Client: Which surface does this minibinder cover on the CHY-type domain-containing protein from Saprolegniaceae?

Target: MCKHILNVQVAFRAPCCKRWFDCTECHFEVSDHPILAAPEMAFACKQCKKCFRKILSNFTLDDTVCPHCDNNFAIPAVVPD

Starting binder: SPPYNMIELALLYQMKSARAEQLVKRFIRALRRGRRRRARRLFRALMREAGGNSRARRLLRMAFQ

Predicted complex (target, then binder):
């Protein structure tokens, strides 16, 4: 469970190690390598658990909801004190 | 506000230098913690680092709004 964003709504699959993470700090804590973004990446909705892919050069504000269940990813982050 | 983990990855894809990576991490952290003055300073530094990269500049504006 992510300790950096307590209410994380979407996870990503790191192309560099093919493991799933809730945030880049989660990746940093367990990895012997820096995170590496790829042109297209896989994401998973925390609400419905379904995966979807996104071409990062095409990211827009419309990419703030789950394409499967309409979960809103663009909510204020809850962070630890 | 945009989902910070997704926007961070998009920025890292556009700005593939070690310096940019560090600034992006600090910028996103400042944004999610509500540290607007710090985020503005980092935004300015990142805009300089982006130079003429119009996609990076658009992503930065999107994140900071």
């Amino acid at each position: 469970m992510c300790k950096h964003i307590l209410n994380v709504q979407v996870a990503f699959r790191a192309p560099c190690c093919k493991r799933w993470f809730d945030c880049t700090e989660c990746h940093f804590e367990v990895s012997d390598h820096p995170i590496l973004a790829a042109p297209e990446m896989a994401f998973a909705c925390k609400q419905c658990k379904k995966c979807f892919r996104k071409i990062l050069s095409n990211f827009t504000l419309d990419d703030t909801v789950c394409p499967h269940c309409d979960n809103n990813f663009a909510i204020p982050a809850v962070v630890p004190d | 506000s945009p989902p910070y983990n997704m926007i961070e990855l998009a920025l890292l894809y556009q700005m593939k230098s070690a310096r940019a990576e560090q600034l992006v991490k600090r910028f996103i952290r400042a944004l999610r913690r509500g540290r607007r003055r710090r985020a503005r300073r980092l935004f300015r530094a990142l805009m300089r680092e982006a130079g003429g990269n119009s996609r990076a500049r658009r992503l930065l504006r999107m994140a900071f709004q």

Consultant: A hydrophobic patch rich in phenylalanine, bordered by loops and acidic residues. All structures and binding outcomes here are predictions, untested by experiment.

Client: If we make P3R+Y4K+M6A in the binder, do we lose affinity? Loop residues Pro3 and Tyr4 touch target Thr64, Phe73, Ala74 and Ala77; Met6, in helix 1, meets target Val10, Phe43, Phe59 and Phe73.

Consultant: Yes, predicted affinity falls sharply, and no reliable binding arrangement emerges. Alanine probably leaves the patch unfilled, though the loop edits may contribute.

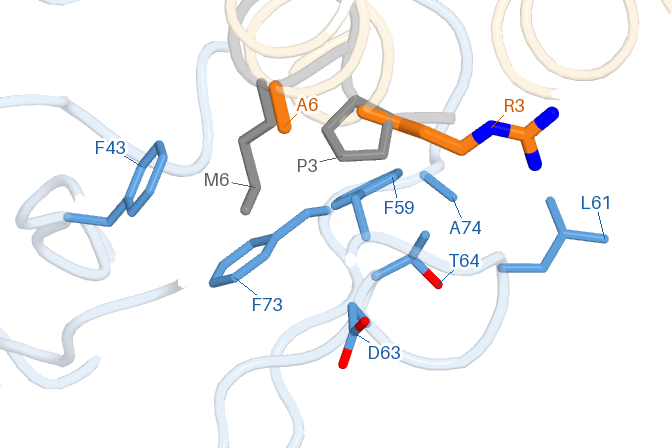
P3R and M6A near target Phe43, Phe59 and Phe73, with old side chains gray, new ones orange and target residues blue. Each close-up shows one of several predicted models, with close polar atoms joined by dashes; the text follows the consensus of the predictions, so the two can differ.

Client: What consequence does P3N+M6I+L9P have? Besides Pro3 and Met6, it replaces Leu9, which rests against target Phe12, Met41 and Phe43.

Consultant: Predicted binding becomes much weaker. Asn3 hydrogen-bonds to target Phe73 through the backbone and Ile6 keeps methionine's partners, but Pro9 retains only Met41. Proline, which also disrupts helices, is the likeliest cause.

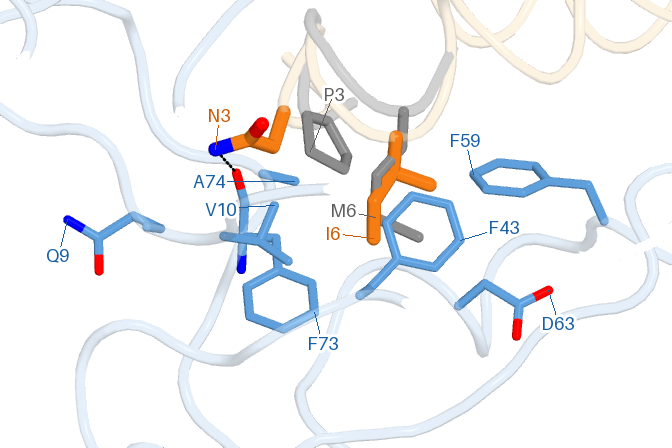
M6I and P3N near target Val10, Phe43, Phe59 and Phe73.

Client: Does Q14L+R55M lose or gain affinity? Gln14 grazes target Ser57, and Arg55, in helix 4, lies against it.

Consultant: Neither, in the predictions. Leu14 settles against Ser57 while Met55 mostly withdraws, perhaps an even trade.

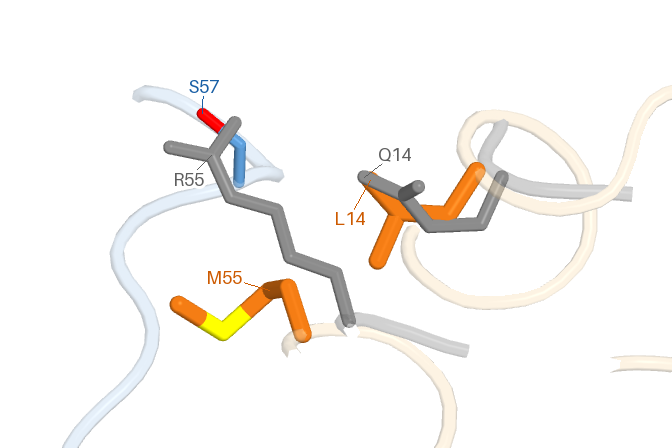
R55M and Q14L beside target Ser57.

Client: Does A10I+R32H+R55E make the binder stickier? Ala10 skims target Leu56 and Phe59. Arg32, in helix 2, touches target Ile5 and Val79 and forms a salt bridge with Glu25.

Consultant: No, it is modelled as far less sticky. Ile10 packs more closely, but His32 lacks the salt bridge and Glu55 only brushes target Ser57 and Phe59. Removing two arginines or crowding position 10 could be responsible.

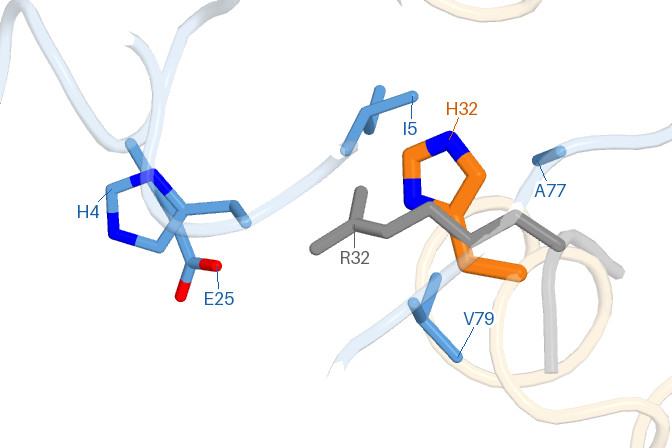
R32H near target Ile5, Glu25 and Val79.

Client: Is N5S+E21Q predicted to bind more strongly? Asn5 hydrogen-bonds to the backbone of target Val10 and Asp22; Glu21 hardly reaches target Pro34 and Ile35.

Consultant: No, it appears comparable. Ser5 gives up those bonds for contact with target Phe12, which may compensate. Gln21 finds no lasting partner.

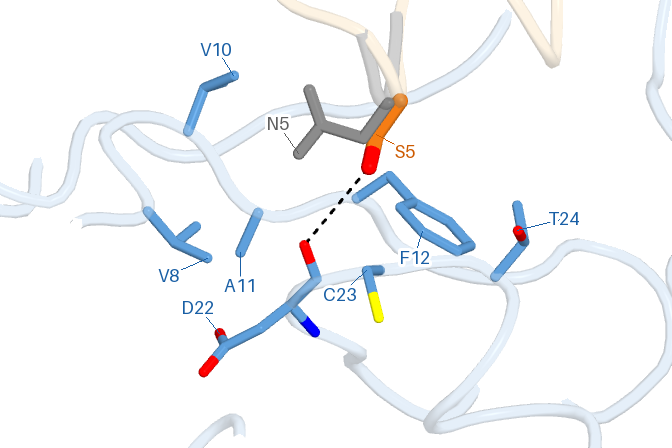
N5S near target Val10, Phe12 and Asp22.

Client: What's the binding outcome of M6L alone, where methionine sits among the target's phenylalanines?

Consultant: A predicted reduction. Leu6 keeps target Val10, Phe43 and Phe59 but misses Phe73. Both side chains are hydrophobic, so shape seems to matter here.

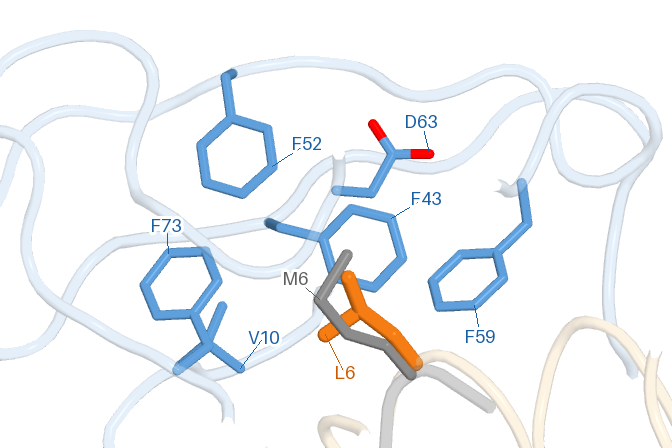
M6L among target Val10, Phe43, Phe59 and Phe73.

Client: If we make I7F+L9Y+Y13F along helix 1, do we lose affinity? Ile7 touches target Phe59, Leu9 the hydrophobic patch, and Tyr13 target Ala37, Ala38, Pro39 and Leu56.

Consultant: Yes, computed affinity falls. Phe7 keeps its partner and Phe13 shifts toward target Ser57. Tyr9 spreads toward target Ile35 and Leu36 but leaves Phe43, while contacts with Val79 and Pro80 disappear. The added bulk may unseat the binder.

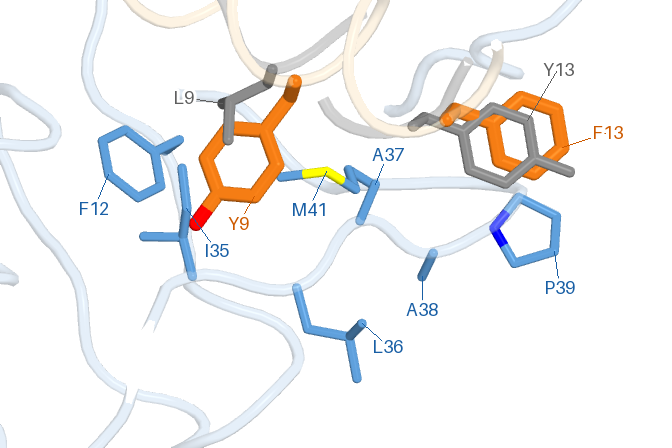
L9Y and Y13F near target Phe12, Ile35, Pro39 and Met41.

Client: What does N5Q do to binding, given asparagine's bonds to the target backbone?

Consultant: Predicted binding becomes stronger, making this variant the current lead. Gln5 keeps the bonds to target Val10 and Asp22 and also reaches Ile5 and Cys23. Its extra methylene probably adds packing while leaving the amide well placed.

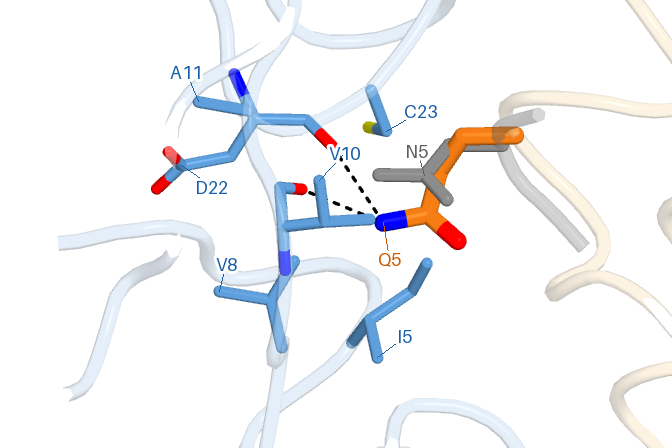
N5Q near target Ile5, Val10, Asp22 and Cys23.

Client: Does S1I+E8Q+R32K lose or gain against the current lead? Ser1 shares a backbone hydrogen bond with target Leu61, Glu8 bonds to target Thr24, and Arg32 now also touches target Ala77.

Consultant: It loses a great deal of predicted affinity. Ile1 drops the backbone bond and Lys32 misses Ala77, yet the Thr24 bond and Glu25 salt bridge survive. These contacts don't explain so large a loss.

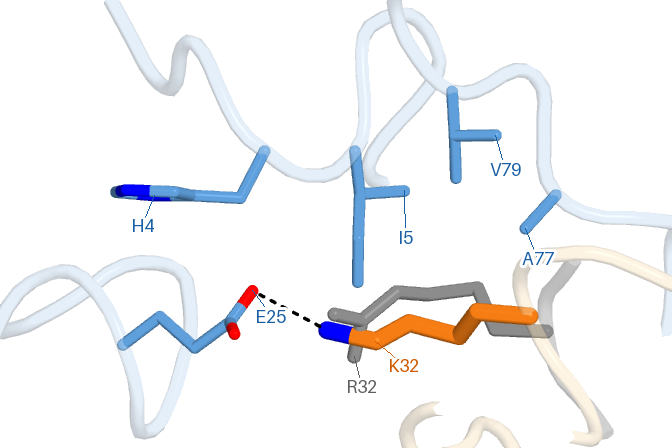
R32K near target Ile5, Glu25, Ala77 and Val79.

Client: Does R32T+R58E make it stickier? Along with Arg32, it replaces Arg58, which bonds to the backbone of target Ser57 and Phe59.

Consultant: No, less sticky by prediction. Thr32 reaches only target Ile5, and Glu58 disengages. Threonine is probably too short, and glutamate cannot donate arginine's hydrogen bonds; either could account for it.

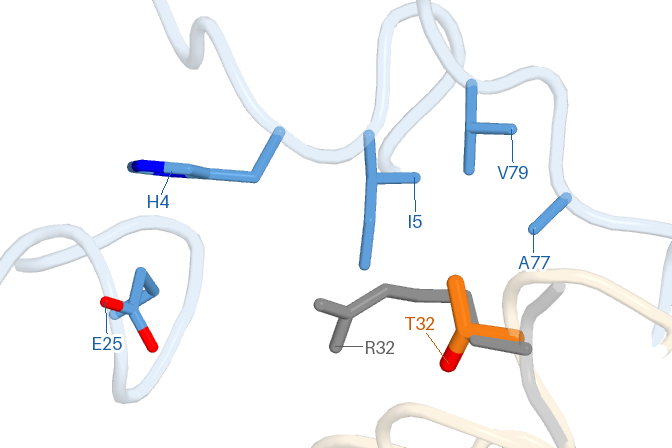
R32T near target Ile5, Glu25 and Val79.

Client: Is I7L+E21R+K25F predicted to bind more strongly? None of these residues holds a stable target contact in the current lead.

Consultant: Yes, it appears stronger and becomes the current lead. Leu7 meets target Phe59. From helix 2, Arg21 bonds to the backbone of target Ile35 while Phe25 lies against that residue. The wider interface probably helps, though no single edit can be credited.

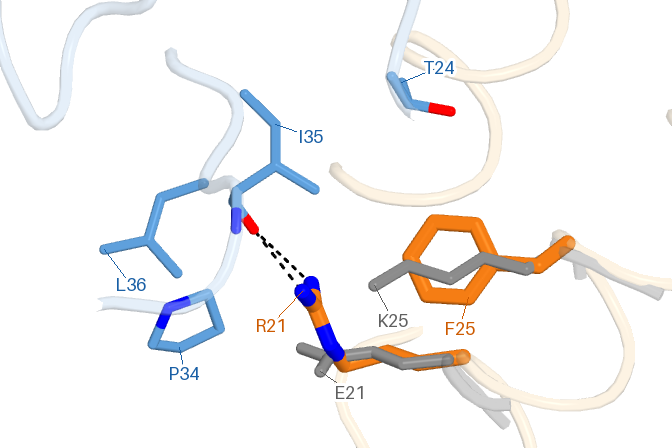
E21R and K25F near target Thr24, Pro34 and Ile35.

Client: What's the outcome of L7M+L9M, replacing the leucines on target Phe59 and on Phe12, Met41 and Phe43?

Consultant: No meaningful predicted shift, so the leucines stay. Met7 keeps Phe59, and Met9 trades Phe43 for target Ile35 and Ala37. Flexible hydrophobic chains seem acceptable at both positions.

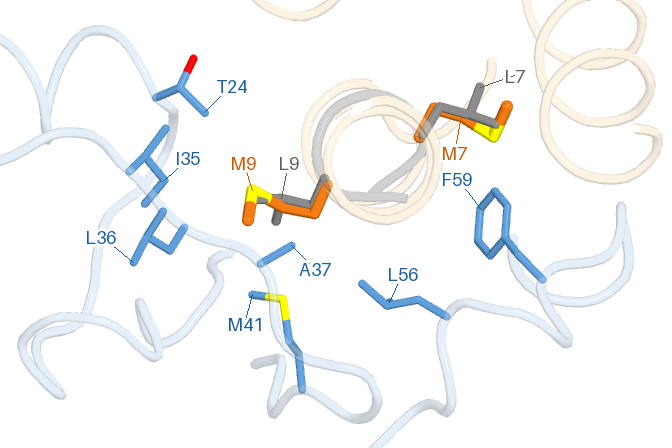
L9M and L7M near target Ile35, Ala37, Met41 and Phe59.

Client: If we make E8L+Y13K+R29Y, do we lose affinity? Glu8 bonds to target Thr24, Tyr13 covers target Ala37 through Pro39, and Arg29 now just brushes target Glu25.

Consultant: Yes, expected affinity falls steeply. Lys13 and Tyr29 keep the same neighbours, but Leu8 cannot hydrogen-bond to Thr24, and binder Gln5 swaps its usual bonds for the Thr24 backbone. Disturbed hydrogen bonding, or a charge against a nonpolar loop, may be the cost.

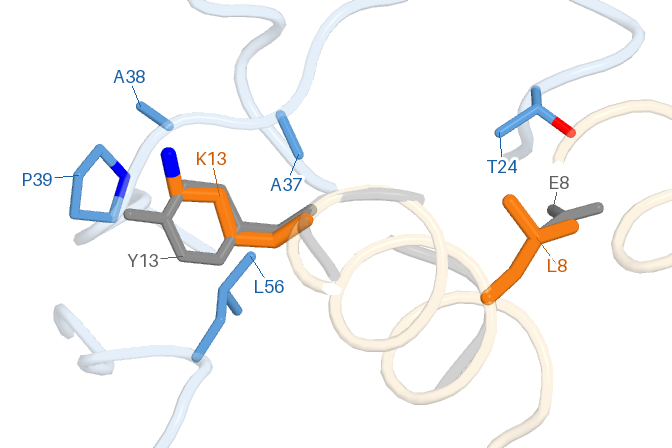
Y13K and E8L near target Thr24, Ala37, Ala38 and Pro39.

Client: What consequence does M6I have alone? Met6 currently touches target Phe43 and Phe59.

Consultant: Essentially none for predicted binding, so the current lead stands. Ile6 touches both rings, suggesting that its branching suits this spot.

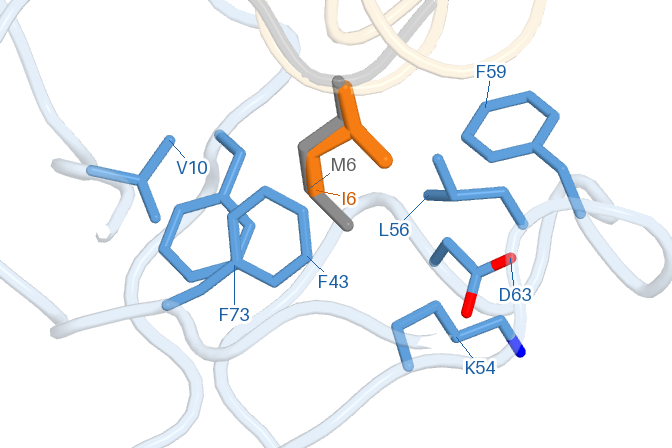
M6I near target Phe43 and Phe59.

Client: Does P3N alone lose or gain affinity? Pro3 now rests on target Phe59, Thr64 and Phe73.

Consultant: Neither is predicted, and the edit isn't kept. Asn3 exchanges that packing for a backbone hydrogen bond with target Ile75, while binder Arg32 loses its salt bridge. Gains and losses may cancel.

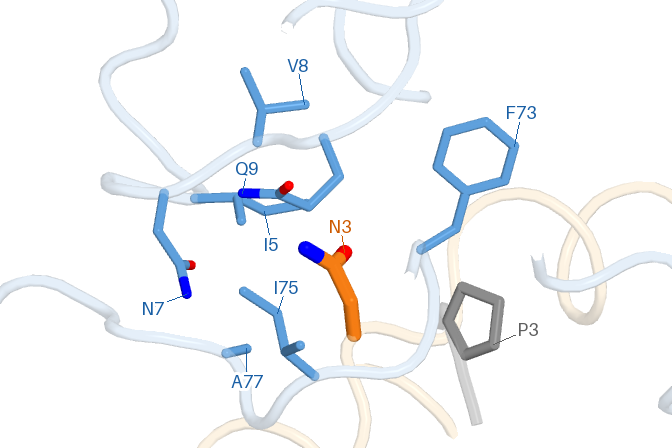
P3N near target Phe73, Ile75 and Ala77, with the old binder laid onto the new pose.

Client: Does P3N+M6I make the binder stickier? Both old residues lean on the target's phenylalanines.

Consultant: Yes, it is predicted to be stickier and becomes the current lead. Asn3 pairs backbone to backbone with target Ala74 and Ile75, and Ile6 reaches target Val10, Phe43, Phe59 and Phe73. Neither edit helps alone. Replacing proline frees a backbone NH and relaxes the loop, which may let isoleucine seat more fully.

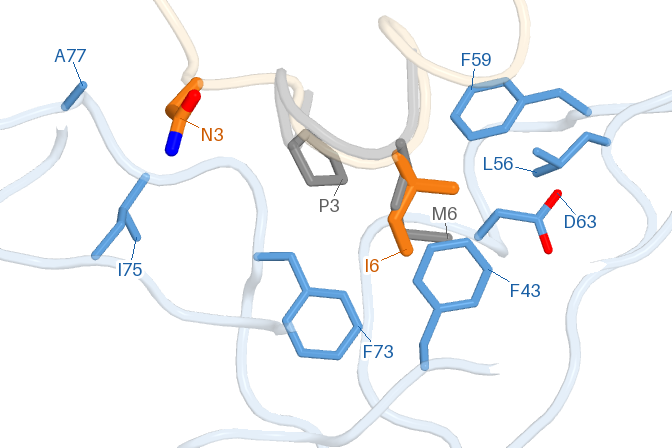
M6I and P3N near target Phe43, Phe59, Phe73 and Ile75.

Client: Which design is best overall?

Consultant: The one carrying P3N+N5Q+M6I+I7L+E21R+K25F. Its interface is confidently modelled, and its predicted binding is far better than at the start.

Final binder: SPNYQILELALLYQMKSARARQLVFRFIRALRRGRRRRARRLFRALMREAGGNSRARRLLRMAFQ

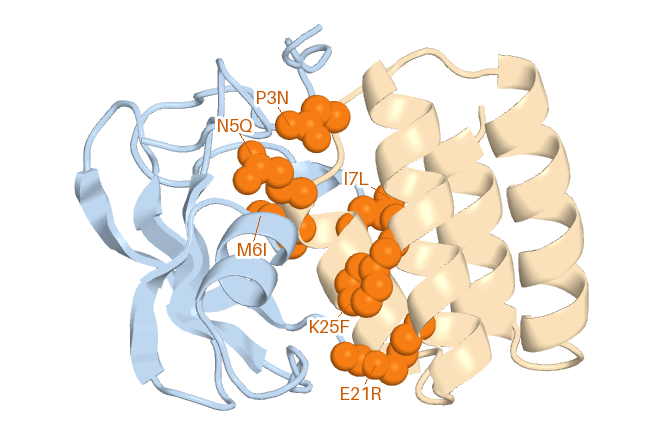
The final complex, target pale blue and binder pale orange, with side chains that differ from the start as orange spheres.

Client: So what does this target want from a binder?

Consultant: The predictions favor aliphatic side chains at binder positions 6, 7 and 9 against the phenylalanine patch, with Ile6 accompanied by Asn3 and its backbone pairing. Around that core, they favor Gln5 bonding to the target backbone, and Arg21 and Phe25, introduced together with Leu7, engaging target Ile35.

They also favor keeping the binder's Glu8 and Arg58 for hydrogen bonds and Tyr13 and Arg32 for packing, although these are only ever changed alongside other edits. They disfavor leucine at position 6 and, less certainly, alanine there, proline or tyrosine at 9, and acidic residues at 55 and 58.